# Designing an antibody Fv against a bacterial immunity protein

The target is a contact-dependent growth inhibition system immunity protein from Streptomycetaceae.

Target sequence: MTRPVNRGRSIEELERERSPAPPADATRLVAAVHALRCQPIGELTVEAMRLLIRQDVGLRYLLPMAVELLQENPLAEGDLYPGDLLSAALSRDPAVWNKSPELRQVLCVIVSELVVVPPTLQEVIKQFRTASRCPGTAVAGGGVRSVGS

Starting heavy chain (HC) and light chain (LC), each numbered sequentially: VH: EVQLQESGPSLVKPSQTLSLTCSVTGDSVRYYIYSWIRKFPGNKLEYMGYIDGAGSTYYHPSLKSRISITRDTSKNQYYLQLNSVTTEDTATYYCASRLRGVWGAGTTVTVSS VL: DIVLTQSPATLSVTPGDSVSLSCRASQSIEFFLHWYQQKSHESPRLLIKYASWLASGIPSRFSGSGSGTDFTLSINSVETEDFGMYFCQQRFTEPHTFGGGTKLEIK

This is the structural model for those sequences.
């Protein structure tokens, strides 16, 4: 499940893959991603994690960290809106979660506990619940595991 | 940083109604599930019930006839009401954020004549 | 209701000892088990989420393991601030019941 990772290492170090320096005319996004890949993951801000996750960068290392933070604050905000980190995580290709089924189940619980969903999150939560086949709420509906199992 | 704090009377007479308030800061009662839990003398914990962000409730079956959990979203508070108390309801009462696992400091309520 | 049985009821140790506390569920709860610490005159403090996930701010000497029906909380090199009560709670189905607790006390 979640295992300790040396958070003093960067994504570049953890993946053992160096990216070439971006060209001088690179967009701000490309330059930012390159720079953030070189920062220790323990020093990444919510916005840095949101940006990298949105770009599918370092997911193996960043998704466990993001889920850890989202358990404490599902509406954690980077630079865009409350819950923008959650949105970035939930909007990953479903195949990402097949590699991490326990993280997927934890995200299912997080979204079920957010009963009144902010408008900015409604569609992404609906799509995630459907794609991940989340059970009902962890409360009365979530008791499905105990009923027929 | 989510903080929860219980308030209410420390002494209630048998057959009366126990009423407690949980004040929540750093979080909104509109979005999350909040619970009431009590600890009896002898350290036994009992999950009493919850209220969710839509205002729907769950009550432990043993308490269902006597318990009510409500909220006031404008004050960011939720409440416990336990009717017809007896000395067996003497306990420390906690409010808790279900998802975050954060508990209030607790308030000790003694039911005694 | 799912019954959680914690053992031992009391565990007397010297600071520096490593210990394990057991929580056994009456039926499978997959990995939906949380561990709490409660010291005298304090509120419960979340230690472990989902059997093995260390809660924010909890020292790394705490760890959790298990799935299904058998769960263990381990404390590597007990410190003086670790003495108190430890409770498990299942989050698999309502009501989210608690174990009876283990008292960790100084020998």
């Amino acid at each position: 499940m979640t295992r300790p990772v040396n958070r003093g290492r960067s994504i570049e170090e953890l993946e053992r893959e160096r990216s070439p320096a971006p060209p001088a005319d690179a967009t701000r996004l490309v330059a930012a991603v390159h720079a953030l890949r070189c920062q220790p993951i323990g020093e990444l801000t919510v916005e840095a994690m949101r940006l990298l996750i949105r770009q599918d960068v370092g997911l193996r290392y960043l998704l466990p960290m993001a889920v850890e933070l989202l358990q404490e604050n599902p509406l954690a905000e980077g630079d865009l809106y409350p819950g923008d980190l959650l949105s970035a995580a939930l909007s990953r290709d479903p195949a990402v979660w097949n590699k991490s089924p326990e993280l997927r189940q934890v995200l299912c619980v997080i979204v079920s506990e957010l009963v009144v969903v902010p408008p900015t999150l409604q569609e992404v939560i609906k799509q995630f619940r459907t794609a991940s086949r989340c059970p009902g709420t962890a409360v009365a509906g979530g008791g499905v595991r105990s009923v027929g199992s | 940083e989510v903080q929860l704090q219980e308030s209410g009377p420390s002494l209630v007479k048998p057959s009366q109604t126990l009423s407690l308030t949980c004040s929540v800061t750093g979080d909104s009662v509109r979005y999350y599930i909040y619970s009431w839990i009590r600890k009896f003398p002898g350290n036994k914990l009992e999950y009493m019930g919850y209220i969710d962000g839509a205002g729907s409730t769950y009550y432990h079956p043993s308490l269902k006839s006597r318990i009510s959990i409500t909220r006031d979203t404008s004050k960011n508070q939720y409440y416990l009401q336990l009717n017809s108390v007896t000395t067996e309801d003497t306990a420390t009462y906690y409010c808790a954020s279900r998802l975050r696992g954060v508990w209030g400091a607790g308030t000790t309520v003694t039911v005694s004549s | 209701d799912i019954v959680l049985t914690q053992s031992p009821a009391t565990l007397s140790v010297t600071p520096g000892d490593s210990v394990s506390l057991s929580c056994r569920a009456s039926q499978s709860i997959e990995f939906f088990l949380h561990w709490y610490q409660q010291k005298s005159h304090e509120s419960p403090r979340l230690l472990i989420k989902y059997a093995s996930w260390l809660a924010s701010g909890i020292p790394s000497r705490f760890s959790g393991s298990g799935s299904g029906t058998d769960f263990t909380l381990s404390i590597n090199s007990v410190e003086t601030e670790d003495f108190g009560m430890y409770f498990c709670q299942q989050r698999f189905t309502e009501p989210h019941t608690f174990g009876g607790g283990t008292k960790l006390e100084i020998k």

Every binding outcome here comes from assessing the interface of a predicted structure, so neither structures nor outcomes are measured.

## The loops facing target residues 71–73 and 105–109

HC R100 lies against target E72 and N73, hydrogen bonding to the E72 backbone, while LC Q27 has no regular partner. What happens with R to L at HC position 100 and Q to E at LC position 27?

Result: Computed binding goes down, and the parent stays. The design has no reliable placement on the target. Leucine cannot make arginine's hydrogen bond, a plausible cause, though the changes are not separated.

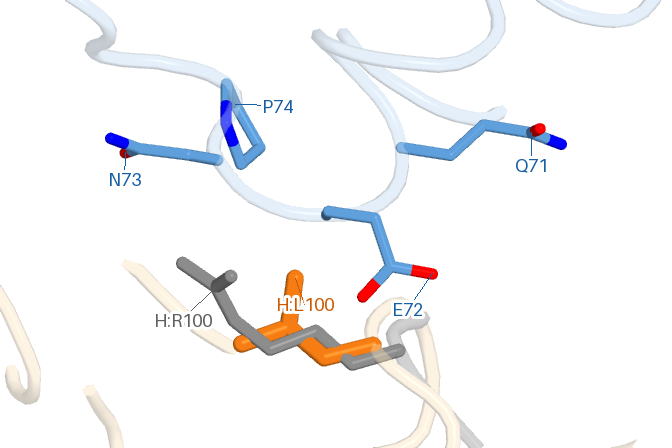
R to L at HC position 100, with the old side chain gray, the new one orange and target Q71, E72, N73 and P74 blue. In every panel, a dashed line is a polar contact in that particular model; the text counts only contacts that most of the models share.

LC Y50 rests on target Q71 and V106, and LC F92 makes no consistent contact. What about Y to I at LC position 50 with F to S at LC position 92?

Result: The predicted effect is negative, so neither is kept. The binding arrangement becomes uncertain. Isoleucine may lack the ring's reach, but the serine could also contribute.

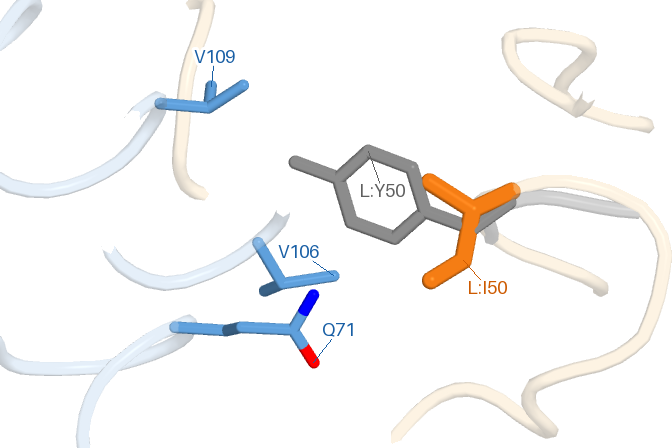
Y to I at LC position 50, overlaid on the parent's pose beside target Q71, V106 and V109.

LC F32 only grazes target Q105 and V109. How does F to L at position 32 fare?

Result: It is predicted to be damaging and is dropped. No dependable complex emerges, which such faint contacts do not readily explain.

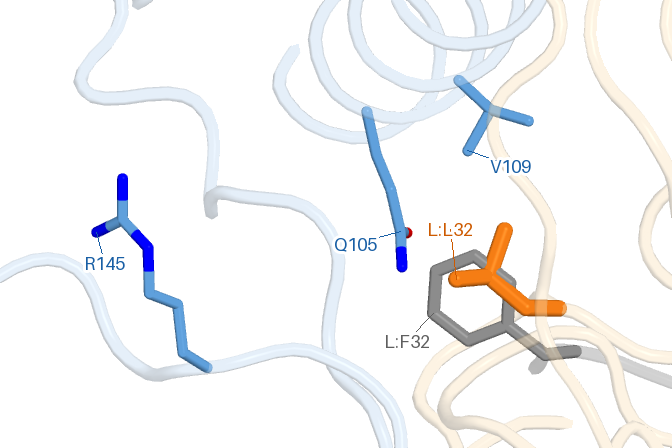
F to L at LC position 32, near target Q105, V109 and R145.

## The CDR3 loops and their neighbours

LC E94 sits against target V139. What follows from E to D at position 94?

Result: Computed binding goes up, and this design becomes the parent. D94 has no lasting contact, the binder shifts, and LC K49 stops packing against target Q71. Withdrawing an acid from a nonpolar valine may help, but the shift obscures the cause.

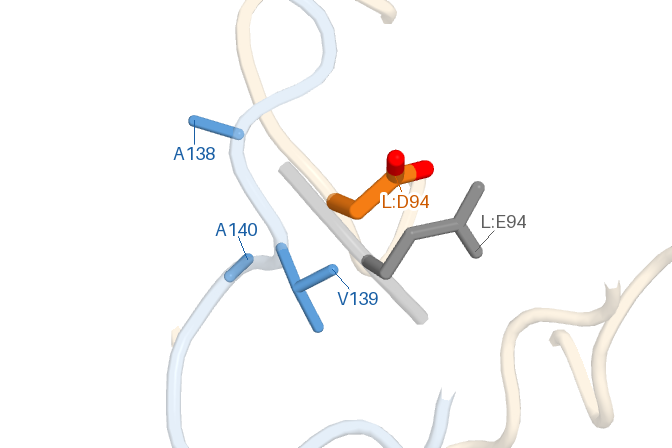
E to D at LC position 94, with target A138, V139 and A140.

LC R91 brushes target E113. What does R to I at position 91 do?

Result: The predicted effect is positive, and the change carries forward. I91 has no steady partner here. However, HC L99 gains a backbone hydrogen bond to target Q71 and packing against I110, while LC Y50 replaces LC K49 in hydrogen bonding to Q71. Removing a long, charged side chain may let the neighbouring loops settle.

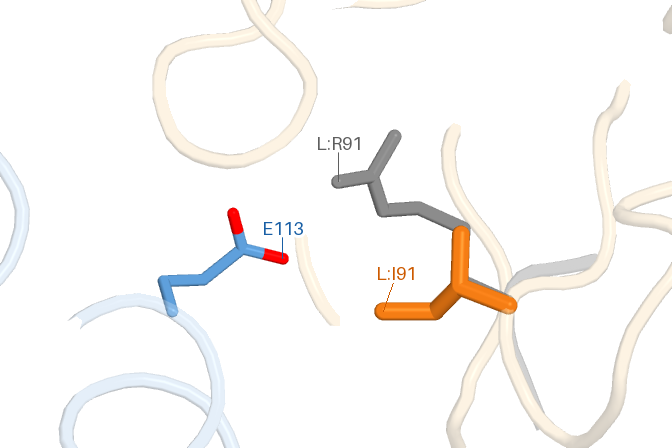
R to I at LC position 91, near target E113.

HC R98 packs against target E113 and forms a salt bridge with it, while LC F32 now rests on target Q105 and V109. What comes of R to K at HC position 98 plus F to W at LC position 32?

Result: Computed binding goes down sharply, leaving the parent in place. The new contacts cannot be trusted. Lysine keeps the charge but lacks arginine's flat, forked tip, and tryptophan may crowd the target helix. Either could be responsible.

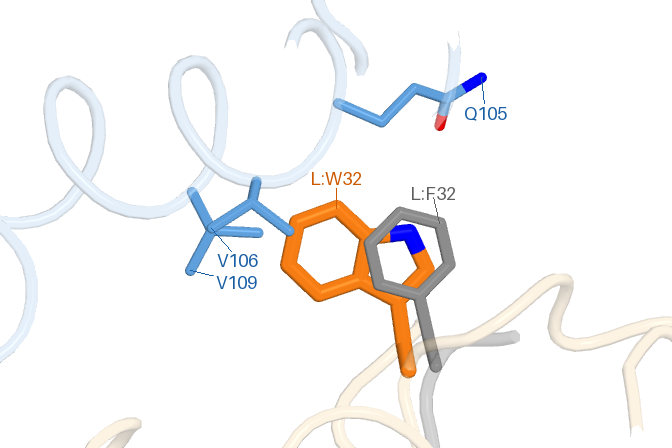
F to W at LC position 32, overlaid on the parent's pose beside target Q105, V106 and V109.

## HC CDR2 and LC CDR1

HC T57 hydrogen bonds to target S146 through both backbone and side chain. How about T to Y at position 57?

Result: The change is predicted to be damaging, so threonine stays. Tyrosine keeps the backbone bond and leans on S146, but that packing apparently cannot replace the bond from threonine's closely held hydroxyl.

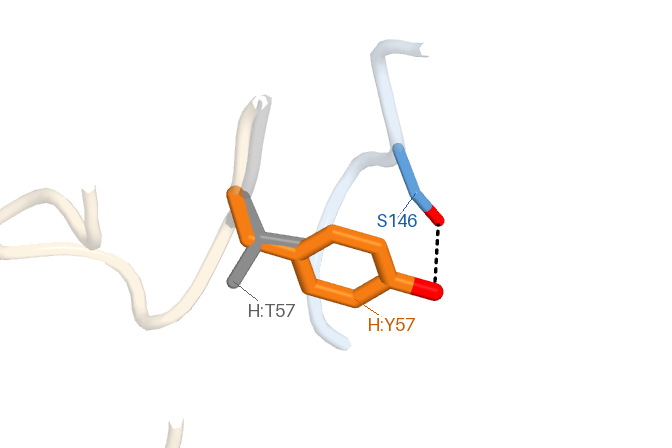
T to Y at HC position 57, beside target S146.

LC E30 just reaches target Q105. Does E to D at position 30 matter?

Result: It is predicted to be tolerated, with about the same binding, and is not adopted. The shorter acid loses a contact that probably contributes little.

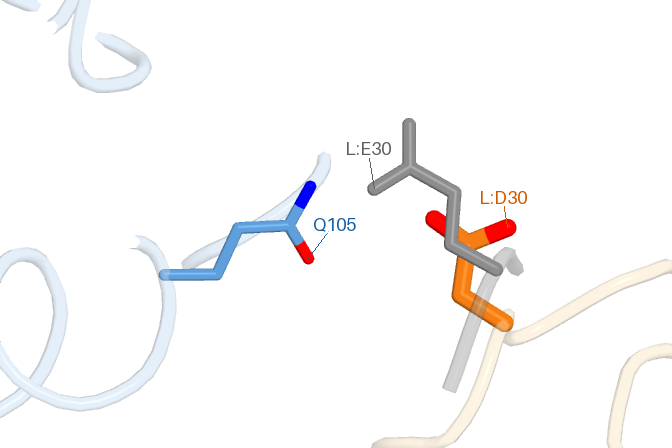
E to D at LC position 30, near target Q105.

HC A54 lightly touches target V115, V116 and G148. What is the effect of A to P at position 54?

Result: The predicted effect is strongly negative, and alanine remains. The binder finds no convincing position. Proline restricts the backbone and removes its amide hydrogen, so it may distort this loop.

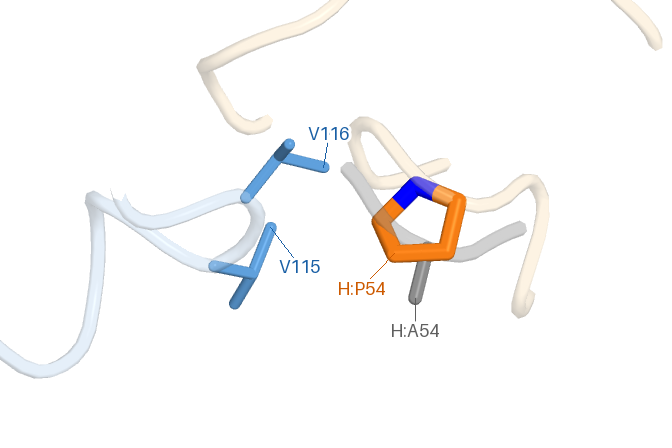
A to P at HC position 54, near target V115 and V116.

## Around target E113

HC L99 nestles among target Q71, P74, I110 and E113, with its backbone bonded to Q71. What happens with L to R at position 99?

Result: Computed binding goes far down, and the parent stands. No trustworthy arrangement is found. Although E113 offers an opposite charge, P74 and I110 form a nonpolar patch that probably accommodates arginine poorly.

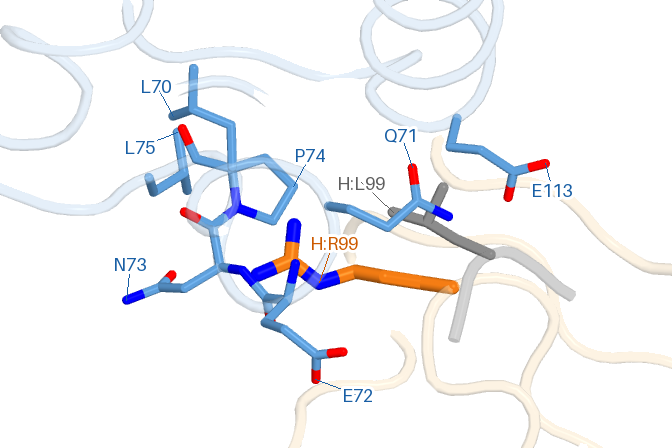
L to R at HC position 99, overlaid on the parent's pose with target residues 70–75 and E113.

HC I33 contacts target E113, and LC F32 lies on target Q105 and V109. What if I to V at HC position 33 accompanies F to L at LC position 32?

Result: The pair is predicted to be advantageous and forms the new parent. V33 keeps its packing and adds a backbone hydrogen bond to E113, while L32 retains only Q105. HC Y58 gains contact with target V144, and LC E30 bonds to Q105. The smaller valine may allow a closer approach. Yet the leucine, unfavourable alone in the starting design, now also has D94 and I91 in its chain, so valine cannot take sole credit.

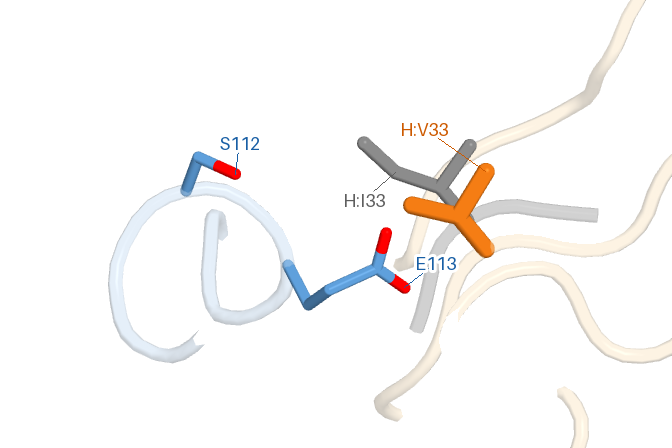
I to V at HC position 33, beside target S112 and E113.

## The target's Q105 helix and C-terminal tail

With LC E30 now hydrogen bonded to target Q105, how does E to D at position 30 fare?

Result: Computed binding is essentially unchanged, and the parent is retained. D30 only skims Q105, and HC Y58 loses target V144, suggesting that neither contact is decisive.

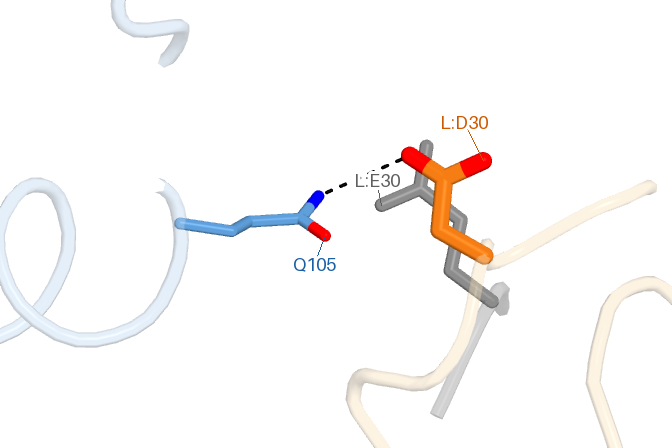
E to D at LC position 30, beside target Q105.

HC T57 now lacks a stable contact, LC E30 bonds to target Q105, and LC Y50 bonds to target Q71 while covering Q71, V106 and V109. What follows from T to I at HC position 57, E to D at LC position 30 and Y to N at LC position 50?

Result: Together they are predicted to be severely damaging and are discarded. The binder's placement is unresolved. Losing the tyrosine ring is the leading suspect, since the design with isoleucine there also suffers, but neither design isolates that position.

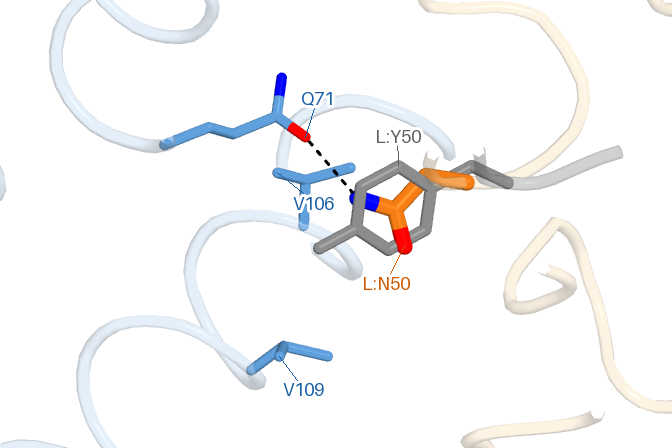
Y to N at LC position 50, with target Q71, V106 and V109.

HC Y58 lies along target G143, V144 and R145, LC E30 bonds to target Q105, and LC F31 meets target E102 and Q105. What about Y to M at HC position 58, E to D at LC position 30 and F to M at LC position 31?

Result: The predicted effect is positive, and all three are kept. D30 bonds to and packs against Q105, and M31 retains E102 and Q105. M58 has no persistent contact, while HC Y50 and K64 release target R145 and V144, respectively. Flexible M31 may help D30 fit against the helix, though individual contributions are unknown.

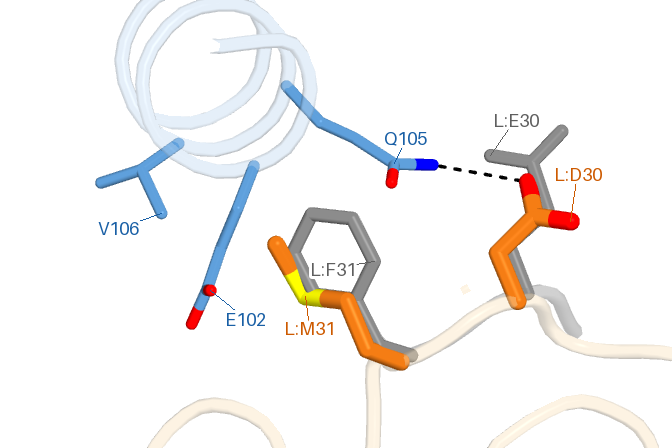
F to M at LC position 31 and E to D at LC position 30, with target E102, Q105 and V106.

## The whole interface

This last design is the best overall, with a confidently modelled interface and computed binding far above the start. It carries HC V33 and M58, and LC D30, M31, L32, I91 and D94.

Final sequences: VH: EVQLQESGPSLVKPSQTLSLTCSVTGDSVRYYVYSWIRKFPGNKLEYMGYIDGAGSTMYHPSLKSRISITRDTSKNQYYLQLNSVTTEDTATYYCASRLRGVWGAGTTVTVSS VL: DIVLTQSPATLSVTPGDSVSLSCRASQSIDMLLHWYQQKSHESPRLLIKYASWLASGIPSRFSGSGSGTDFTLSINSVETEDFGMYFCQQIFTDPHTFGGGTKLEIK

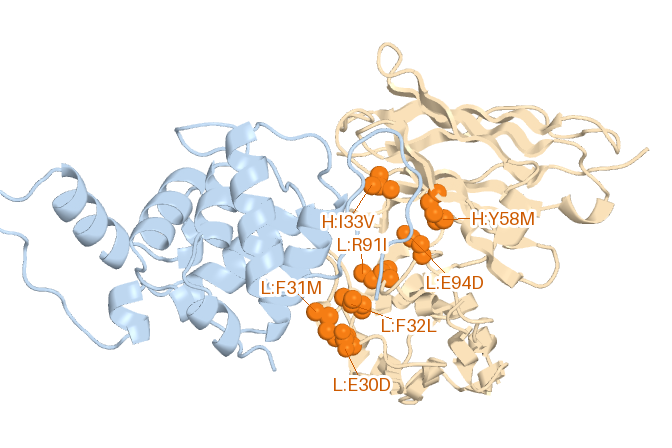
The final complex, with the target pale blue, the binder pale orange and side chains that differ from the start as orange spheres.

The predictions favor an HC CDR3 with arginine at 98 pairing with target E113, nonpolar leucine at 99 against P74 and I110, and arginine at 100 reaching the E72 backbone. On the LC, they favor tyrosine at 50 spanning target Q71, V106 and V109. Of these, only L99 is tested alone. HC Y32 and D52 and LC K49 and W53 also make contacts but are never varied.

Around this core, the predictions favor nonpolar isoleucine at LC 91 and a short acid at LC 94. Compact HC V33, nonaromatic LC M31 and L32, and HC M58 are favored as parts of combinations. Either acid suits LC 30, and contacts with target residues 143–145 appear dispensable.

They argue against arginine at HC 99, proline at HC 54 and tyrosine at HC 57, and, less directly, against losing the ring at LC 50 or enlarging the one at LC 32.